Client: What is the target, and where on it does the antibody sit?

Consultant: It is a Cro/CI family transcriptional regulator from Shewanella algae, and the sequence may be just one domain of it. Proteins of this family typically bind DNA through a helix-turn-helix. The binder is an antibody Fv, a VH paired with a VL.

Client: These are the sequences I have, numbered sequentially along each chain rather than by an antibody scheme.
Target: MKKATAIQFFGTQTNLARFLTEAGYRVSQPAVSKWPDVIPELWAYRLESLTNGKLAFSKDLASKAA
Starting VH and VL: VH: QVQLQESGPGLVKPSETLSLTCTVSGGSSDSFLLPLGWIRQPPGKGLEWIGSILFGRLRDYNPSLKSRVTISVDTSKNQFSLKMNSMTAADTAVYYCARADREPSEYSDGSSQFYFAYWGQGTLVTVSS VL: QSALTQPPSVSGAPGQRVAISCTGSSANIGAGGGVHWYQQLPRTAPKLLIYGNNKRPSGVPDRFSGSQSGTSASLVITGLQPEDEADYFCQSQDSSGTIWVFGTGTKVTVL

A model of the two together, with the target as the first chain:
């Protein structure tokens, strides 16, 4: 999952950080700003779960030929 | 197709609390993963954003109304609601619920905005003794 | 800013061009937020007309166009038609996406 894809889903880094904070994870907008371009797998899994699969972990980002 | 319908009392006494419900029907269950908003329009006047619930969790309110507004959601009933305390004659308006869609991102970081793509028909709320 | 500023009314004869301004601030339109436009026919709910400054949803004629520059936006109607007589509202968000703000509204009259 690319960070830009998650930001597009929530509109802003602020909304992404707020969404995770409301879900019980301690995440600030400055922390999201420092994330790599590909979101760490743990956060991608959490976002997929919290959005009922609408923001899906992409195997194409992890491997083209799985 | 997504449809929104406001319901609640059309008459509220001064100082009492307005309670409105919006039922979201049609479309997929993902409407509650998009911003859902309340907007009002006093007779003959413009639109005023009251507040929104975003992604089922985040609540954003117009700063001028924030002290007396609460927005809540019940996804099991496909509903979201508005409560506004301390109503006055100035709060007489047509109240709309709406669902936003996200605009395509034009920024490399994914940043984008939302716009109200679907509107309810509106319900007139009159504040009178 | 509690509202984006629009002229109260504009008018034109059929076939003419009218323009509606929408003025915000560095906190909303000037922060790179998209500007959206809604048409409200008499006694009806608002309907999306333009989104993302200049994009038309399906079914909106190409005589409607939008633009944004600095802290302001503009809606232009060319080839004005009698059915274009309505109220028009702009809308934007602040840079964080937490404050949603509508314009004051413009009544378009077709002469």
């Amino acid at each position: 999952m690319k960070k830009a894809t998650a930001i597009q889903f929530f509109g802003t880094q602020t909304n992404l950080a707020r969404f995770l904070t409301e879900a019980g994870y301690r995440v600030s907008q400055p922390a999201v700003s420092k994330w790599p371009d590909v979101i760490p797998e743990l956060w991608a899994y959490r976002l997929e779960s919290l959005t009922n699969g609408k923001l899906a972990f992409s195997k194409d980002l992890a491997s083209k030929a799985a | 197709q997504v449809q929104l319908q406001e319901s609640g009392p059309g008459l509220v006494k001064p100082s009492e609390t307005l309670s409105l419900t919006c039922t979201v029907s049609g479309g997929s269950s993902d409407s509650f993963l998009l911003p859902l908003g309340w907007i009002r329009q006093p007779p003959g006047k413009g639109l005023e954003w009251i507040g929104s619930i975003l992604f089922g969790r985040l609540r954003d309110y117009n700063p001028s109304l924030k002290s007396r507004v609460t927005i809540s959601v019940d996804t099991s009933k496909n509903q979201f609601s508005l409560k506004m305390n301390s109503m006055t004659a100035a709060d007489t308006a047509v109240y709309y619920c709406a669902r936003a869609d996200r605009e395509p991102s034009e920024y490399s970081d994914g940043s984008s905005q939302f716009y109200f793509a679907y509107w309810g028909q509106g319900t007139l709320v009159t504040v009178s003794s | 800013q509690s509202a984006l500023t629009q002229p109260p009314s504009v008018s034109g004869a059929p076939g003419q061009r009218v323009a509606i301004s929408c003025t915000g601030s560095s906190a909303n339109i000037g922060a790179g937020g998209g500007v959206h436009w809604y048409q409200q026919l008499p006694r009806t709910a608002p309907k999306l007309l333009i989104y993302g400054n200049n994009k038309r949803p399906s079914g909106v004629p190409d005589r409607f166009s939008g633009s944004q520059s600095g802290t302001s936006a503009s809606l232009v109607i060319t080839g004005l038609q009698p059915e274009d007589e309505a109220d028009y509202f702009c809308q934007s968000q602040d840079s964080s996406g937490t404050i949603w703000v509508f314009g004051t509204g413009t009544k378009v009259t077709v002469l």

Consultant: The site is mostly helical. It includes Gln8, Phe9, Phe10, Asn15, Arg18, Phe19, Glu22 and Ala23, with Gly11, Thr12 and Lys54 in loops. So greasy aromatic surface lies beside charged groups. Every structure and every verdict on binding here is computed; none has been measured.

Client: The starting design is the first parent, then. In VH, Phe55 in CDR-H2 rests against target Phe10, Asn15 and Phe19. Does the F55R mutant show enhanced predicted affinity over the parent?

Consultant: No, predicted affinity is much diminished, and the parent stays. The model no longer settles on a way for Arg55 to sit against the target. Probably a charged side chain is a poor replacement for an aromatic one between two phenylalanines.

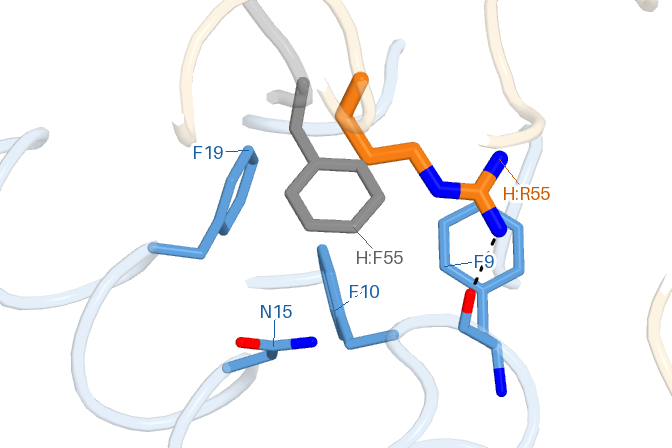
VH F55R near target Phe9, Phe10, Asn15 and Phe19, with the old side chain gray, the new one orange and the target's residues blue. These views use one predicted model apiece and draw its polar contacts as dashes; only those that persist from model to model count as bonds in the text.

Client: Nearby, VH Arg59 only grazes target Arg18. What happens to predicted affinity when R59T is introduced?

Consultant: It holds about steady, so the parent is unchanged. Thr59 grazes Arg18 just as lightly, while VH Leu58 picks up contact with target Phe19. The likely reason is that Arg59 had little contact to lose.

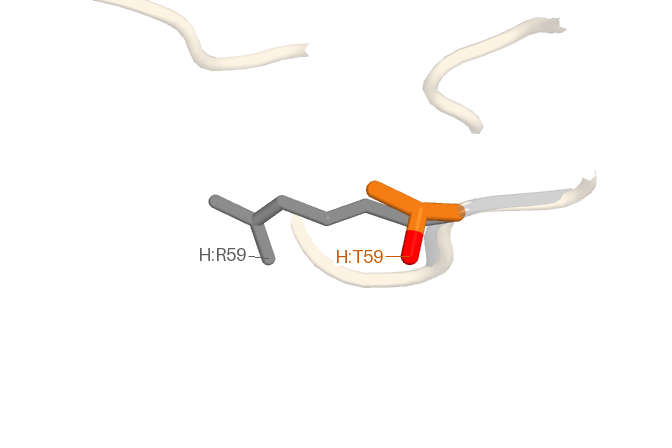
VH R59T, with the old binder laid onto the new pose and no target residue close enough to be drawn.

Client: Now S105R/D109H/S96L, the first two in VH and the third in VL. Ser105 sits against target Gln8, Asp109 skims Ala4 and Ile7, and the backbone of VL Ser96 hydrogen-bonds to Thr12. Is this an upgrade over the parent for predicted binding?

Consultant: No, it's a large predicted downgrade, and the parent stays. Arg105 merely skims Gln8, His109 has no lasting contact, and the backbone pairing between VH Gly110 and Gln8 disappears. VL Leu96 keeps its bond to Thr12, as a backbone bond can survive a side-chain swap. VH Leu58 also gains Phe19. The three substitutions came together, so none can be singled out.

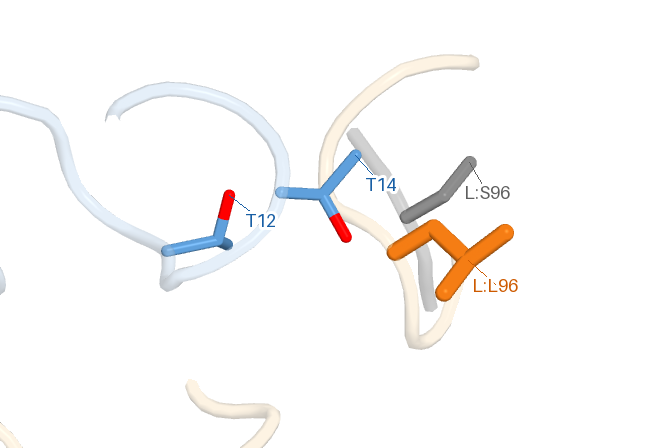
VL S96L near target Thr12 and Thr14.

Client: Next, D60T/S105T/S108A, all in VH. Asp60 forms a salt bridge with target Arg18, Ser105 rests on Gln8, and Ser108 lightly meets Ala4. Does this mutant gain or lose predicted affinity?

Consultant: It loses a great deal, so the parent stands. Thr60 just brushes Arg18, Thr105 has a weaker hold on Gln8, and Ala108 is little changed. Losing the salt bridge is a plausible cause, since threonine carries no charge, but this mutant doesn't isolate it.

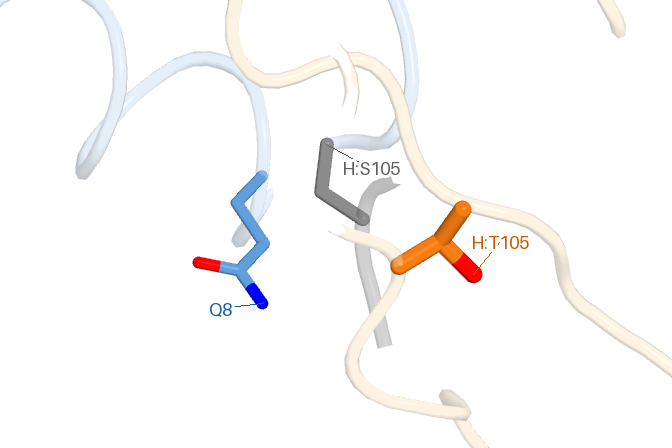
VH S105T near target Gln8.

Client: What about R57K/L58R/R59Y in VH? Arg57 lies along target Phe19, Glu22 and Ala23, Leu58 covers Asn15, Arg18 and Glu22, and Arg59 grazes Arg18. Does that compromise predicted recognition?

Consultant: Yes, severely, and the parent is kept. None of the three new side chains has a dependable place in the model. Arg58 may be part of the trouble, because it brings a positive charge close to Arg18, but the substitutions can't be separated.

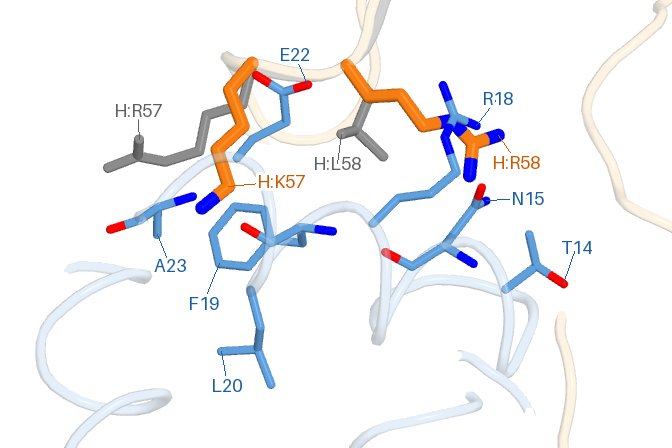
VH L58R and R57K, laid onto the earlier design's pose, near target Thr14, Asn15, Arg18, Phe19, Leu20, Glu22 and Ala23.

Client: Before I put D60E/F114S/S96R on the order sheet, tell me: does it hurt predicted binding? The first two are in VH, where Asp60 bridges to target Arg18 and Phe114 lies on Phe10 and Gly11. The third is in VL, where the Ser96 backbone bonds to Thr12.

Consultant: Yes, predicted binding suffers badly, and the parent remains. The model gives no trustworthy placement for any of the three. Serine can't replace the aromatic surface of Phe114, which may matter here, though the blame is shared among three changes.

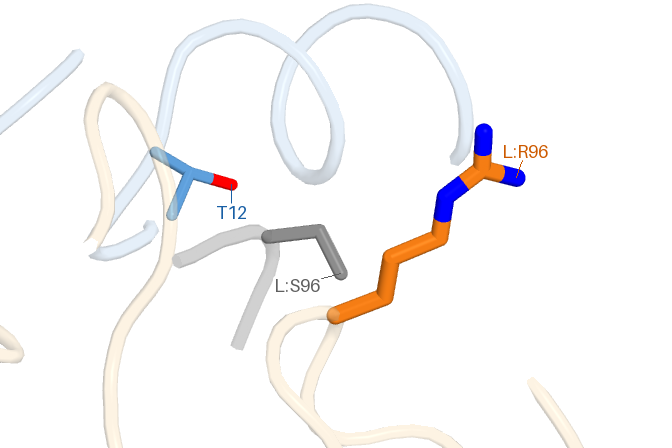
VL S96R near target Thr12.

Client: Back to VH Arg57, against target Phe19, Glu22 and Ala23. Does R57L alone show enhanced predicted affinity over the parent?

Consultant: Yes, enhanced, by a clear margin, so R57L is carried forward. Leu57 meets the same three residues, VH Leu58 adds Phe19, and VH Ser105 gives up Gln8. The likely reason is that uncharged, greasy leucine suits Phe19 and Ala23 better than arginine does.

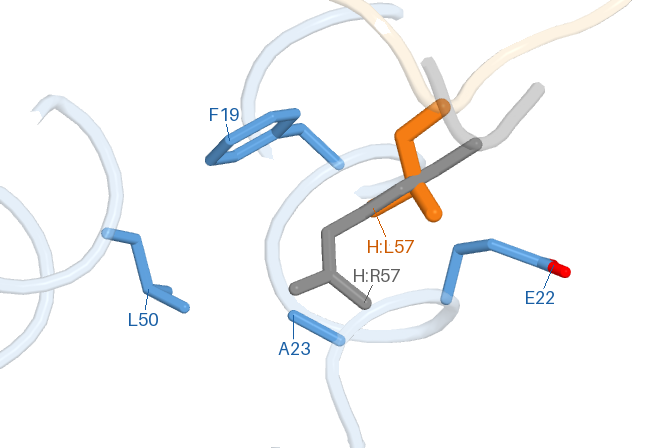
VH R57L near target Phe19, Glu22, Ala23 and Leu50.

Client: So the parent now has Leu57. VH Leu54, also in CDR-H2, just touches target Asn15. What happens to predicted affinity with L54G?

Consultant: It falls sharply, and the Leu57 parent stays. The model can't place the mutant reliably. So slight a contact doesn't explain so large a loss; perhaps glycine, being more flexible, loosens the loop.

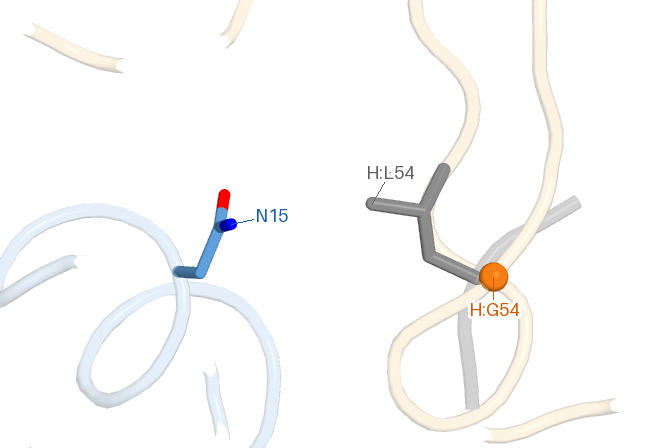
VH L54G near target Asn15.

Client: Then L57R/L58I/S96N, the last in VL. Leu57 covers target Phe19, Glu22 and Ala23; Leu58 covers Asn15, Arg18, Phe19 and Glu22; VL Ser96 skims Thr12 and Asn15. Is it an upgrade for predicted binding?

Consultant: No, it's a sideways move, and the parent is unchanged. Arg57 reaches the same three residues, and Ile58 lets go only of Glu22. VL Asn96 makes a backbone hydrogen bond to Thr12, and also bonds to and leans on Thr14. Those polar contacts may offset the return of arginine.

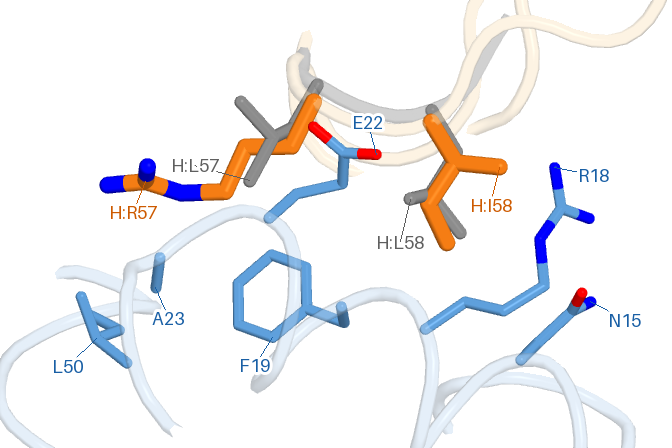
VH L58I and L57R near target Asn15, Arg18, Phe19, Glu22, Ala23 and Leu50.

Client: Take L57M/D60E in VH with S96I in VL. In the parent, Leu57 touches target Phe19, Glu22 and Ala23, Asp60 bridges to Arg18, and Ser96 skims Thr12 and Asn15. Does this mutant gain or lose predicted affinity?

Consultant: It loses affinity in the prediction, plainly though not drastically, so the parent stays. Yet Met57 meets the same trio, Glu60 keeps the salt bridge, and Ile96 skims Thr12, Thr14 and Asn15. VH Ser105 regains Gln8 while VH Ser112 loses its packing there. These contacts don't explain the drop.

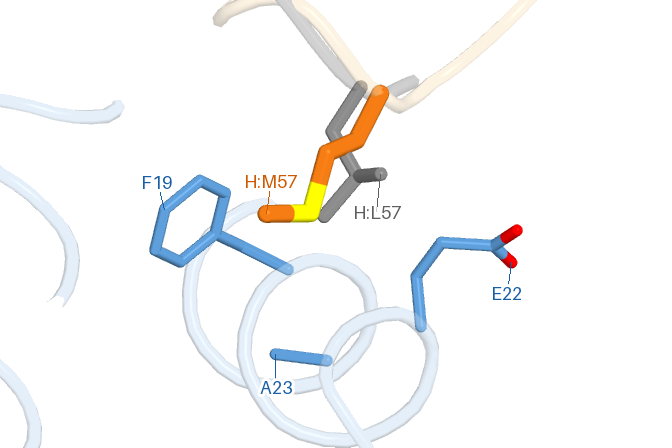
VH L57M near target Phe19, Glu22 and Ala23.

Client: Does L54Q/R102F in VH, with S95Q in VL, compromise predicted recognition? Leu54 touches target Asn15 lightly, the Arg102 side chain hydrogen-bonds to the backbone of Gln8 and Phe9, and VL Ser95 has no steady contact.

Consultant: Yes, heavily, and the parent is retained. No credible placement emerges for the new side chains. A phenylalanine side chain can't form the hydrogen bonds Arg102 made, a likely part of the loss. Position 54 may contribute too, given the L54G result.

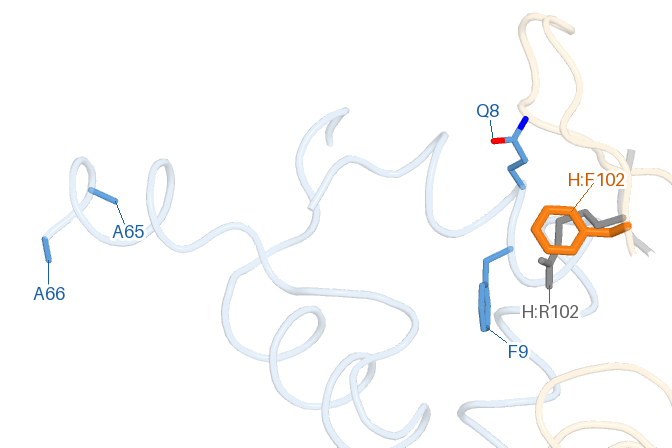
VH R102F near target Gln8, Phe9, Ala65 and Ala66.

Client: VH Ser112 uses its side chain to hydrogen-bond to the backbone of target Gln8, packs there, and pairs backbone to backbone with Gly11. Before I put S112N on the order sheet, does it hurt predicted binding?

Consultant: No, it's essentially neutral, and the parent stays. Asn112 preserves both sets of backbone bonds and adds one to the Gln8 side chain. Asparagine is also polar and uncharged, which probably explains the tolerance.

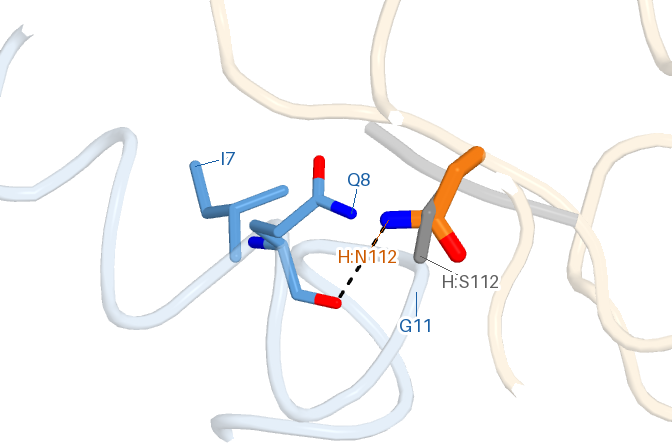
VH S112N near target Ile7, Gln8 and Gly11.

Client: Does L57R/S112N/F114G, all in VH, show enhanced predicted affinity over the parent? Leu57 covers target Phe19, Glu22 and Ala23, Ser112 bonds to Gln8 and Gly11, and Phe114 rests on Phe10 and Gly11.

Consultant: No, it's greatly diminished, and the parent holds. The modelled placement is unreliable at all three positions. S112N alone is neutral and Arg57 was in the starting design, so suspicion falls on losing the Phe114 ring. That remains an inference, because F114G isn't tried alone.

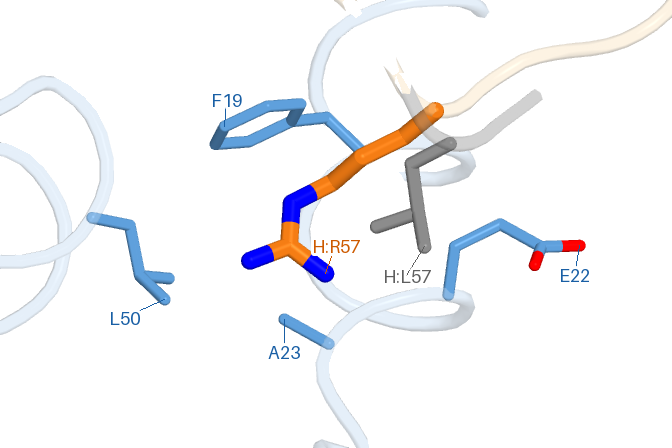
VH L57R near target Phe19, Glu22, Ala23 and Leu50.

Client: VH Pro104 leans on target Gln8. What happens to predicted affinity when P104G is introduced?

Consultant: It holds about steady, leaving the parent as it was. Gly104 has only a trace of contact with Gln8, so the proline's contact was probably worth little.

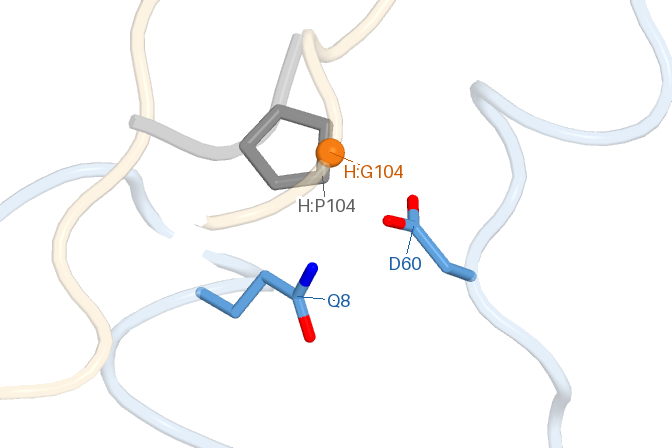
VH P104G near target Gln8 and Asp60.

Client: Back to VH Ser112, with its bonds to target Gln8 and Gly11. Is S112D an upgrade for predicted binding?

Consultant: No, it's a steep downgrade, and the parent stays. The model finds no dependable arrangement for Asp112. Asparagine, similar in size, is tolerated here, so the negative charge is the likely culprit.

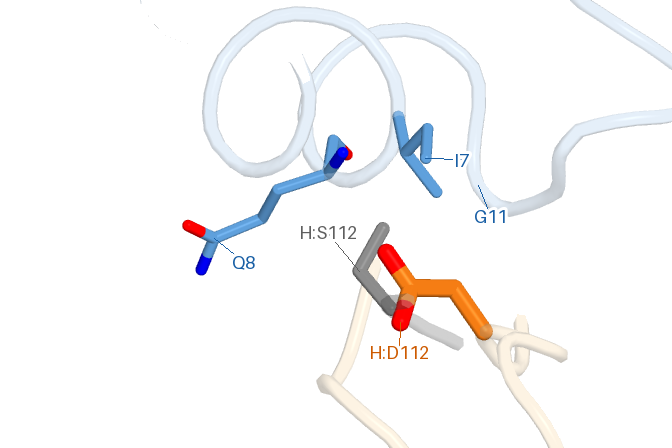
VH S112D near target Ile7, Gln8 and Gly11.

Client: VH Gly110 pairs backbone to backbone with target Gln8. Does G110E gain or lose predicted affinity?

Consultant: Neither; predicted affinity is roughly conserved, and the parent is unchanged. The pairing with Gln8 goes, but Glu110 settles against Ala4 and Ile7, which may compensate.

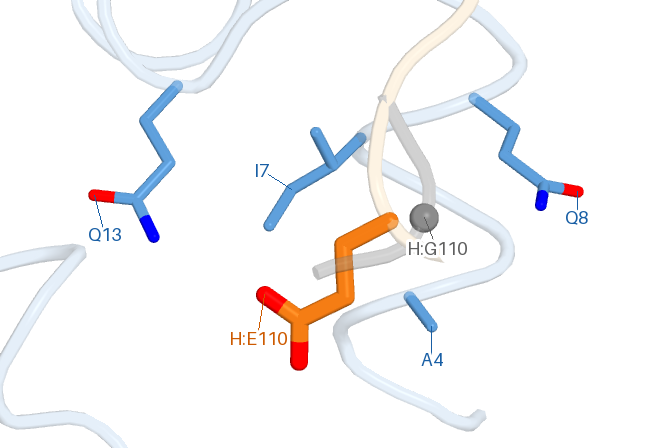
VH G110E near target Ala4, Ile7, Gln8 and Gln13.

Client: Consider P104M/D109E/S111D in VH. Pro104 leans on target Gln8, Asp109 skims Ala4 and Ile7, and Ser111 skims Ile7 and Gly11. Does this compromise predicted recognition?

Consultant: No, predicted recognition clearly improves, and all three substitutions are carried forward. Met104 spreads over Thr5, Gln8 and Phe9, and Asp111 sits against Thr12, while Glu109 has no steady contact. The backbones of VH Ser105 and Ser108 now hydrogen-bond to Gln8, though Gly110 loses its pairing there. Methionine's larger greasy side chain probably helps, but the gain belongs to the set.

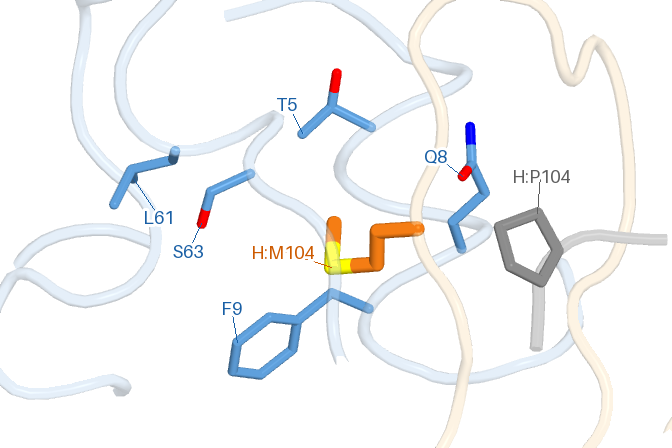
VH P104M, with the old binder laid onto the new pose, near target Thr5, Gln8, Phe9, Leu61 and Ser63.

Client: Which design is best overall?

Consultant: This one, carrying R57L/P104M/D109E/S111D in VH and an unchanged VL. It is predicted to bind better than the starting design, and its modelled interface is confident.
Final VH and VL: VH: QVQLQESGPGLVKPSETLSLTCTVSGGSSDSFLLPLGWIRQPPGKGLEWIGSILFGLLRDYNPSLKSRVTISVDTSKNQFSLKMNSMTAADTAVYYCARADREMSEYSEGDSQFYFAYWGQGTLVTVSS VL: QSALTQPPSVSGAPGQRVAISCTGSSANIGAGGGVHWYQQLPRTAPKLLIYGNNKRPSGVPDRFSGSQSGTSASLVITGLQPEDEADYFCQSQDSSGTIWVFGTGTKVTVL

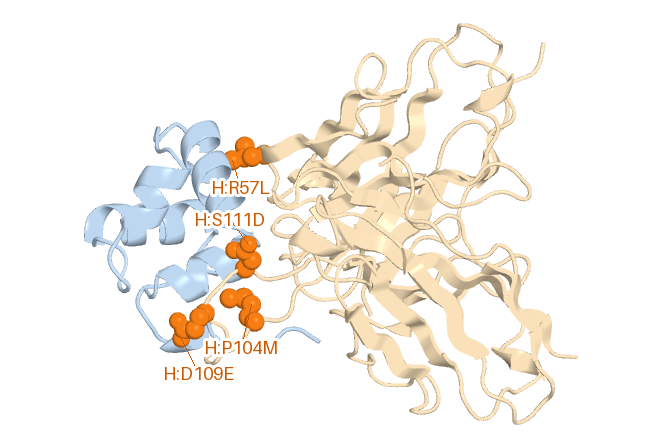
The whole final complex, target pale blue and binder pale orange, with the side chains that differ from the start as orange spheres.

Client: So what does this target want from a binder?

Consultant: The predictions favor a VH-led interface. In CDR-H2, they favor an aromatic at 55, since Arg55 fails alone, and leucine at 57, which beats arginine directly. Position 58 looks best greasy: isoleucine passes in a neutral combination, while arginine appears only in a failed one. Keep Leu54, whose loss to glycine is costly despite its slight contact.

An acid at 60 can bridge to target Arg18. Aspartate is the safer choice, as glutamate appears only in weaker combinations. In CDR-H1, Leu33 lies against target Phe9, Thr51 and Lys54, and Asp30 pairs with Lys54; neither is varied.

In CDR-H3, position 112 wants a small, polar, uncharged side chain: serine or asparagine, not aspartate. Arg102 and Phe114 look worth keeping, though their replacements are tried only in combinations. Position 104 tolerates glycine, and methionine there belongs to the best set.

Positions 59 and 110 have room for change, at least to threonine and glutamate. VL plays a smaller part: Asn96 is tolerated in company, while leucine, arginine and isoleucine there occur only in weaker mutants, so their own effects stay unknown.